# Design review: a nanobody against a halobacterial output domain

A lone arginine stood out at this site, the only basic residue on an otherwise acidic and hydrophobic surface of helix, loop and strand. The target was a halobacterial output domain-containing protein from Halobacteriales.

Target sequence: MAVTETNATQLPRTDSDELCYRIVSAVAERRGVDADEIEDRLFDVVDVDALDRLLGGPASDAELEVSFTLAGVEVLVTADRTVLVTGVVE

Starting nanobody: EVQLVESGGGLVQPGGSLRLSCAASDYTVSGNVMGWYRQAPGKGREFVAAILAEGVFAYADSVKGRFTISRDNSKNTVYLQMNSLRAEDTAVYYCAAIRLSPPPRTYWGQGTQVTVSS

Predicted complex (target, then binder):
């Protein structure tokens, strides 16, 4: 989250906010849990701004994939920011 | 001053393996984005792999399943294990330290040559 909790206002959705939403939604749906719980866990796993910048930078010309585990779910993010849930771990 | 020193390049036959190393100074490898890029003659620099956080990895499609990025935080060093090497993997490989917080900046090593040839 780029904005502090005490100073947060309603902000326009950025590319990194959209990516966060896609990840959180996919995982929350797979686990059947509240999106808020997943969002907190996501910020512990990866800096979504960093992920977004990697996908949008010079690396975007390479067809790349980013993988990680979030809340026991394997997540894959492709270069076009498509989010896939590819499995469950333990 | 951030310094990245690559090593481990060389000449190898198709199907062979190499492990590249990148020792960092004045930059903490743990908790930061580290990656590998490569540049073949006459081509632009292309992304190969990155580690964004513990357990968070990115790979170009062309190397997925063959290359593995890892790091040893105690040695402040990043590795690229390259297996099943092909002629098209021939390039100068560059270690990159990627600061994504504003102002964003990428630091580059000097590069190490990898040549895959019969």
């Amino acid at each position: 989250m780029a904005v502090t909790e005490t100073n947060a206002t309603q902000l326009p959705r950025t590319d990194s906010d959209e990516l966060c939403y896609r990840i959180v939604s996919a995982v929350a749906e797979r686990r059947g849990v509240d999106a808020d719980e997943i969002e907190d866990r996501l910020f512990d796993v990866v800096d979504v701004d960093a992920l977004d910048r990697l996908l949008g930078g010079p690396a975007s010309d390479a067809e790349l994939e980013v993988s990680f585990t979030l809340a026991g779910v394997e997540v894959l993010v492709t270069a076009d920011r498509t989010v896939l849930v590819t499995g469950v771990v333990e | 001053e951030v310094q990245l020193v690559e090593s481990g390049g060389g000449l190898v036959q198709p199907g062979g393996s190499l492990r590249l190393s990148c020792a960092a100074s004045d930059y903490t490898v743990s908790g930061n984005v580290m990656g590998w890029y490569r540049q073949a003659p006459g081509k632009g620099r292309e992304f190969v792999a990155a580690i964004l956080a513990e357990g968070v990895f990115a790979y170009a499609d062309s190397v997925k399943g063959r290359f593995t990025i890892s790091r040893d935080n105690s040695k402040n060093t990043v590795y690229l294990q390259m297996n099943s090497l092909r002629a098209e993997d021939t390039a100068v490989y560059y270690c990159a330290a990627i600061r994504l917080s504003p102002p964003p900046r990428t630091y580059w090593g000097q590069g190490t040559q990898v040549t895959v040839s019969s």

All structures and binding outcomes here came from prediction, and none was measured. Numbering runs sequentially along each chain and follows no antibody scheme.

In the starting model, the binder's CDR2 formed backbone hydrogen bonds with the target strand at Glu65 and Ser67, while CDR3 rested on the helix bearing target Arg53. Each mutant was made from and compared with the incumbent, the best design so far, initially the starting nanobody.

## G55S

Binder Gly55, in CDR2, grazed target Ser67, Phe68 and Thr69. As I read the prediction, G55S was a large loss for binding. The mutant could not be placed confidently on the target. Glycine permits backbone angles that other residues resist, and this turn may have needed them.

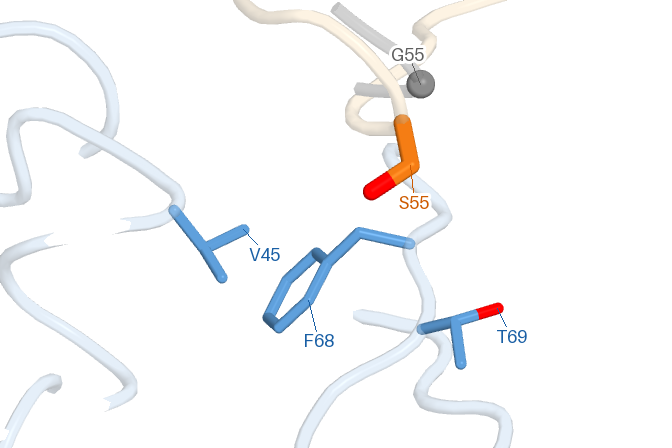
G55S near target Val45, Phe68 and Thr69, with the old residue in gray, the new in orange and the target's residues in blue. In every panel, a dashed line is a polar contact in that particular model; only those that persist from model to model count as bonds in the text.

## P104L

Binder Pro104, in CDR3, had no lasting target contact. Following P104L, the target was predicted to be bound far worse than by the incumbent. No reliable pose emerged. Contacts did not explain this, but proline's ring may have restrained the loop.

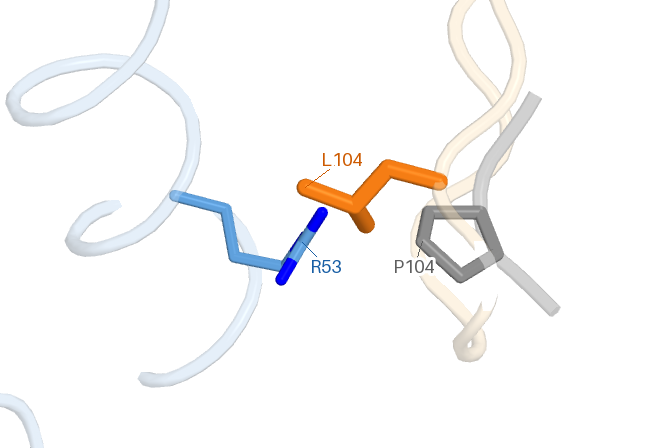
P104L laid onto the incumbent's pose, with target Arg53.

## L100Q

Binder Leu100, in CDR3, packed against target Ala50 and Arg53. The sequence containing L100Q bound much more loosely in the model, and its placement was uncertain. A polar amide probably suited alanine's methyl group and arginine's hydrocarbon stem poorly.

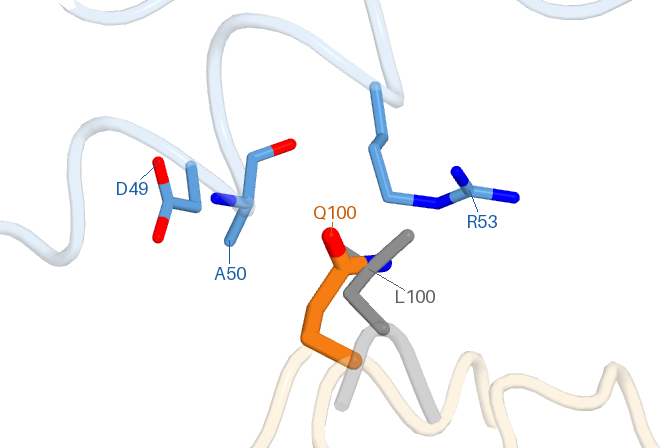
L100Q laid onto the incumbent's pose, with target Asp49, Ala50 and Arg53.

## P104Y

P104Y put an aromatic ring in place of binder Pro104, which made no steady contact. This binder was predicted to bind far more weakly than the incumbent. Its pose was unresolved. Like leucine, tyrosine may have freed a backbone that proline held in shape.

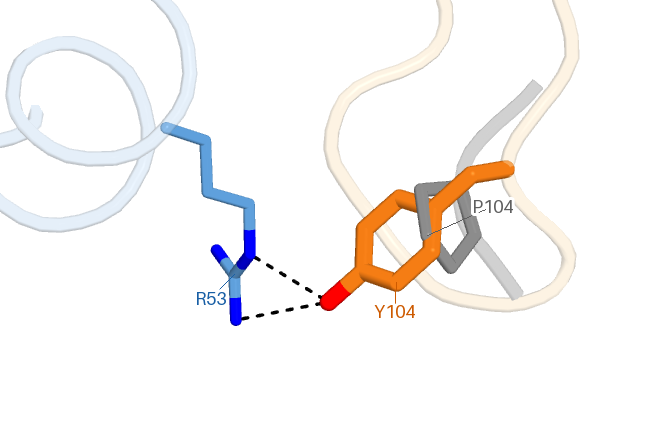
P104Y with target Arg53.

## G55L

G55L added a hydrophobic side chain where binder Gly55 brushed the target strand. I read the computed result as a large loss for binding. No dependable complex formed, again suggesting a turn that relied on glycine.

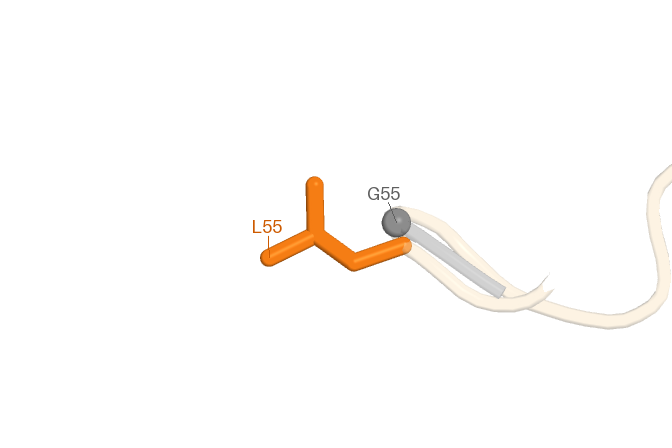
G55L, with no target residue close enough to be drawn.

## P104W

P104W placed the largest side chain at binder Pro104, which had no regular partner on the target. After this mutation, predicted binding was worse than the incumbent's, with no trustworthy pose. The drop was milder than with leucine or tyrosine, so bulk alone seemed a poorer explanation than losing proline.

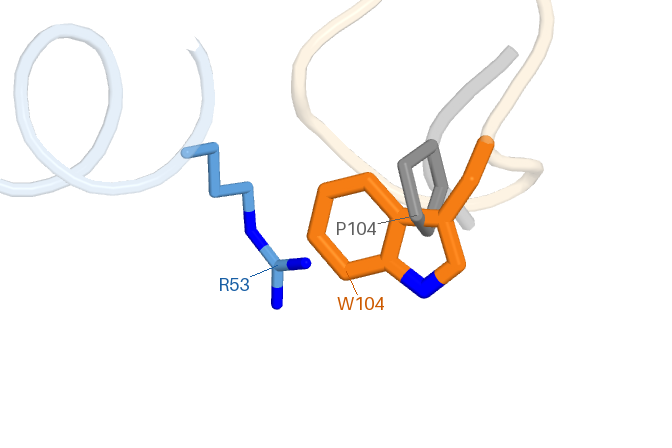
P104W with target Arg53.

## F57L

Binder Phe57, in CDR2, shared a backbone hydrogen bond with target Ser67. The F57L sequence was predicted to bind much more loosely, and it lacked a settled pose. Leucine offers the same backbone groups, so the ring may have helped hold the binder's strand in position.

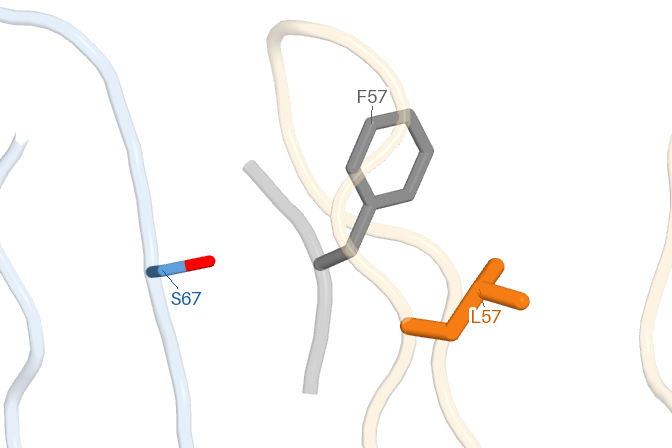
F57L with target Ser67.

## L52V

Binder Leu52, in CDR2, nestled against target Leu51 and Leu54. On evaluation, L52V was predicted to bind far more weakly than the incumbent. The model could not dock it convincingly. Valine, one carbon shorter, probably fell short of the two leucines.

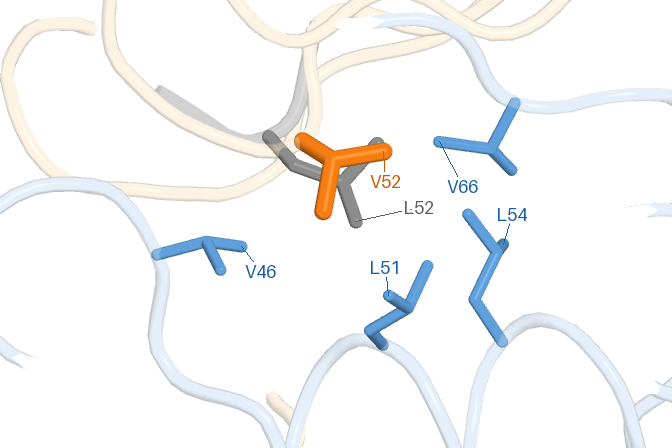
L52V with target Val46, Leu51, Leu54 and Val66.

## F57I

F57I introduced a beta-branched residue where binder Phe57 paired with the backbone of target Ser67. To my eye, this was a large predicted loss, and the pose was unreliable. Isoleucine generally suits strands, so something specific to phenylalanine seemed to matter.

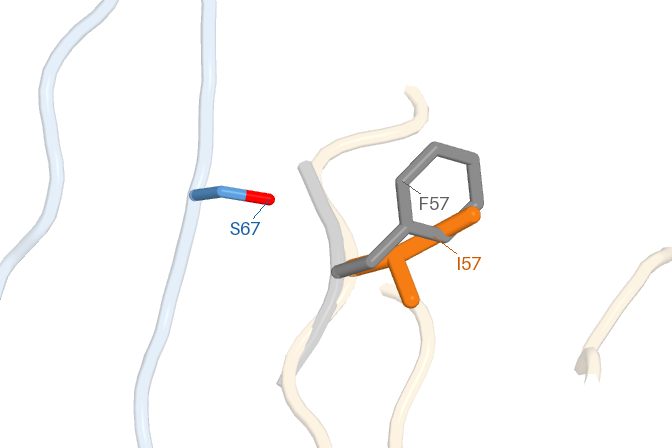
F57I laid onto the incumbent's pose, with target Ser67.

## G55R

G55R brought a long, positive side chain to binder Gly55, which skimmed target Ser67 to Thr69. Following this mutation, the target was expected to be bound far worse. No clear pose appeared. Charge complementary to the acidic target apparently could not replace glycine's flexibility.

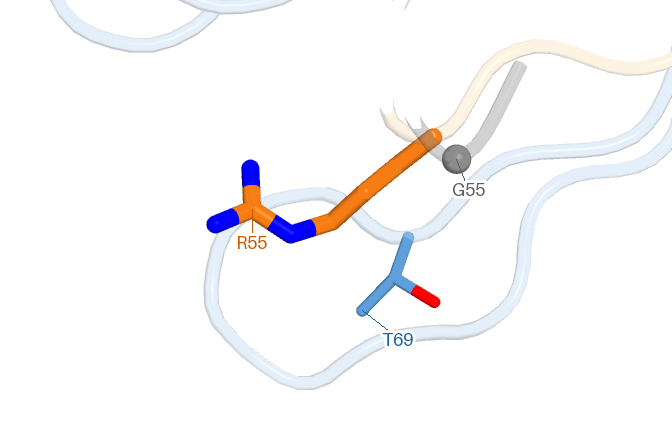
G55R with target Thr69.

## G55N

G55N placed a small amide at the same lightly touching binder glycine. This sequence bound more loosely in the prediction, without a secure pose. Asparagine tolerates glycine-like backbone angles relatively well, which may explain why it cost less than serine, leucine or arginine.

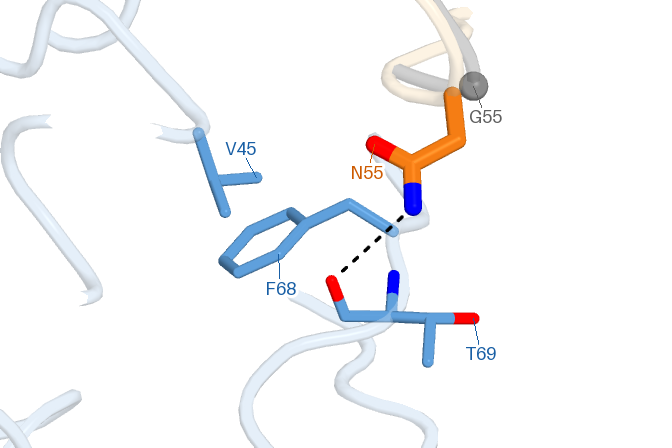
G55N with target Val45, Phe68 and Thr69.

## V56A

Binder Val56, in CDR2, sat against target Val45, Val46 and Phe68. The V56A binder was computed to bind far more weakly than the incumbent. Its position was undetermined. Removing two methyl groups likely left this hydrophobic patch underfilled.

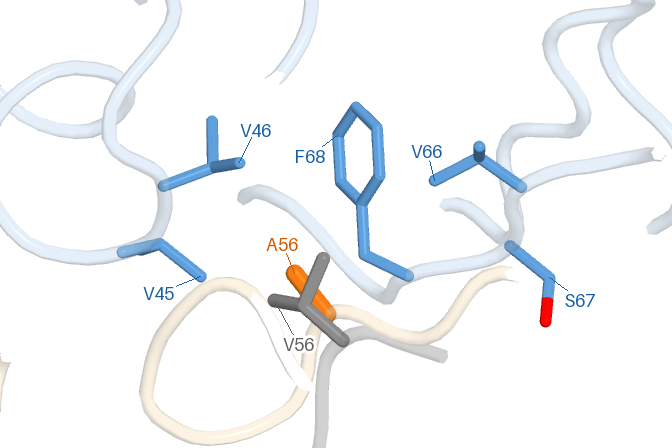
V56A with target Val45, Val46, Val66, Ser67 and Phe68.

## V33I

Binder Val33, in CDR1, kept no consistent contact with the target. As I see it, V33I was a large loss for predicted binding. No credible pose remained. The contacts offered no explanation, though the extra carbon might have crowded neighboring binder loops.

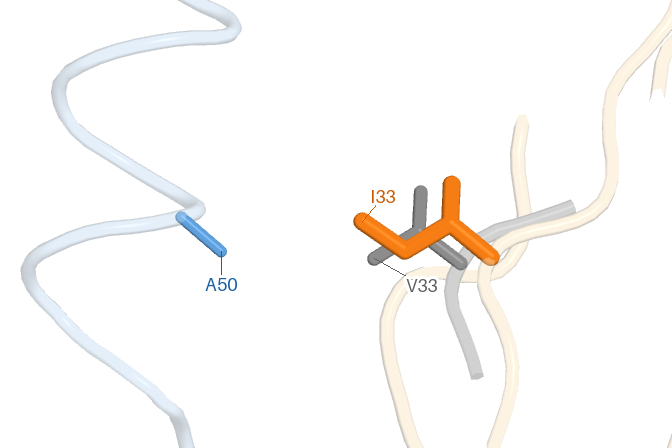
V33I with target Ala50.

## F57Y

F57Y added a hydroxyl to binder Phe57, the backbone partner of target Ser67. With this mutation, the target was predicted to be bound worse than by the incumbent, and the pose was doubtful. Keeping the ring apparently softened the loss relative to leucine and isoleucine, but contacts did not explain the hydroxyl's cost.

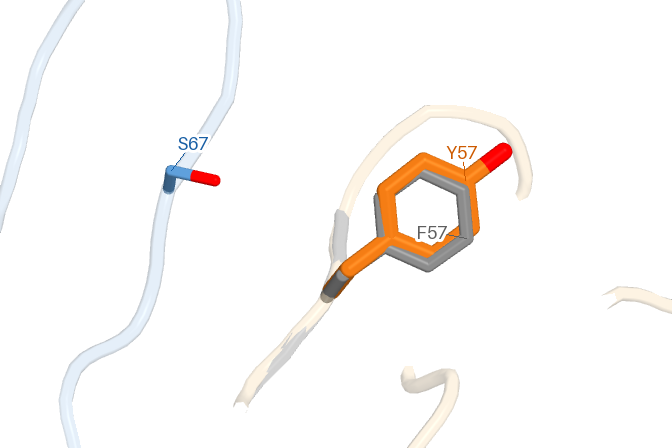
F57Y with target Ser67.

## A58S

Binder Ala58, in CDR2, lay against target Val66. The sequence containing A58S bound much more loosely in the model and had no well-defined pose. A hydroxyl was probably costly to bury against that nonpolar side chain.

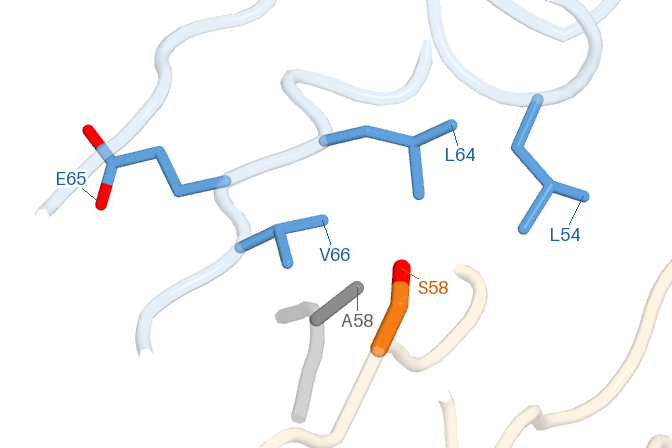
A58S with target Leu54, Leu64, Glu65 and Val66.

## Y59N

Binder Tyr59, in CDR2, made a backbone hydrogen bond with target Glu65. The Y59N binder was predicted to bind more strongly than the incumbent, and replaced it. Asn59 kept that bond, while binder Ala58 lost its packing against target Val66. The contacts did not explain the gain, although the smaller residue may have let the paired strands settle differently.

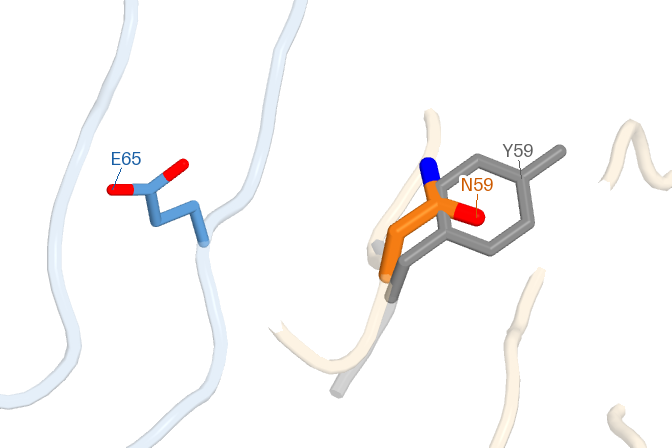
Y59N with target Glu65.

## I98V

Binder Ile98, in CDR3, only just reached target Pro58 in the incumbent, which now carried Y59N. I read I98V as a large predicted loss. The mutant could not be positioned with confidence. So faint a contact hardly accounted for this, and the missing carbon may also have supported the loop.

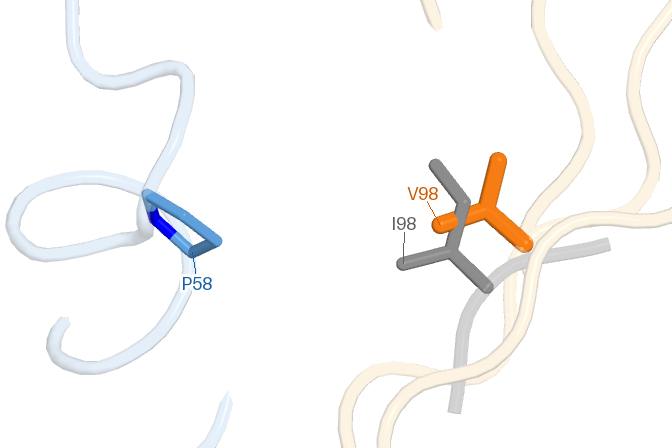
I98V with target Pro58.

## S101Y

Binder Ser101, in CDR3, made glancing contact with target Arg53. Following S101Y, the target was predicted to be bound better than by the incumbent, and the mutation was kept alongside Y59N.

Tyr101 hydrogen-bonded to target Asp47, Asp49 and the backbone of Ala50, and packed against Asp49, Ala50 and Arg53. Binder Pro102 lost its packing on Arg53. Tyrosine probably succeeded because its ring could cover the helix while carrying a hydroxyl to polar groups beyond serine's reach.

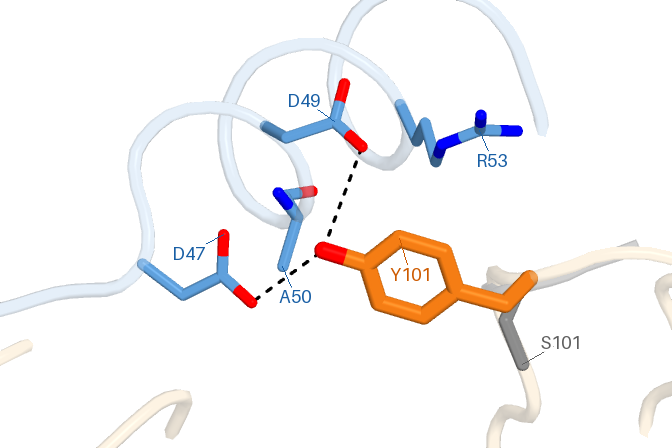
S101Y with target Asp47, Asp49, Ala50 and Arg53.

## The overall best design

The best design combined Y59N and S101Y. Its predicted binding was far better than the starting nanobody's, with moderate confidence in the modelled interface.

Final sequence: EVQLVESGGGLVQPGGSLRLSCAASDYTVSGNVMGWYRQAPGKGREFVAAILAEGVFANADSVKGRFTISRDNSKNTVYLQMNSLRAEDTAVYYCAAIRLYPPPRTYWGQGTQVTVSS

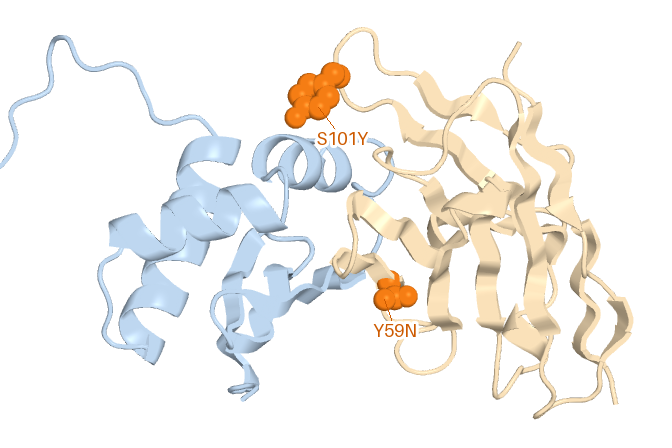
The whole final complex, with the target in pale blue, the binder in pale orange and the side chains changed from the start as orange spheres.

## What this target wants from a binder

The predictions favored backbone pairing along the target strand, with binder Phe57, Asn59 and Asp61 meeting Ser67, Glu65 and Glu63. Binder Lys64 added a salt bridge to target Glu65. Asp61 lay near both glutamates, a possible repulsion that went untested.

They also favored full-sized nonpolar side chains: binder Leu52 against target Leu51 and Leu54, Val56 against Val46 and Phe68, Ile98 against Pro58, and Leu100 against Ala50, Arg53, Leu54 and Pro58. Near the target's aspartates, tyrosine at binder position 101 supplied both packing and hydrogen bonds. In the framework, Phe47 covered target Ala59, Ala62 and Leu64, and Tyr37 hydrogen-bonded to the backbone of Pro58, though neither was varied.

On the binder, the predictions argued against shortening Leu52, Val56 or Ile98, making Ala58 or Leu100 polar, and replacing Phe57. They also favored keeping Val33, Gly55 and Pro104, which made little or no target contact but may have shaped the loops that did.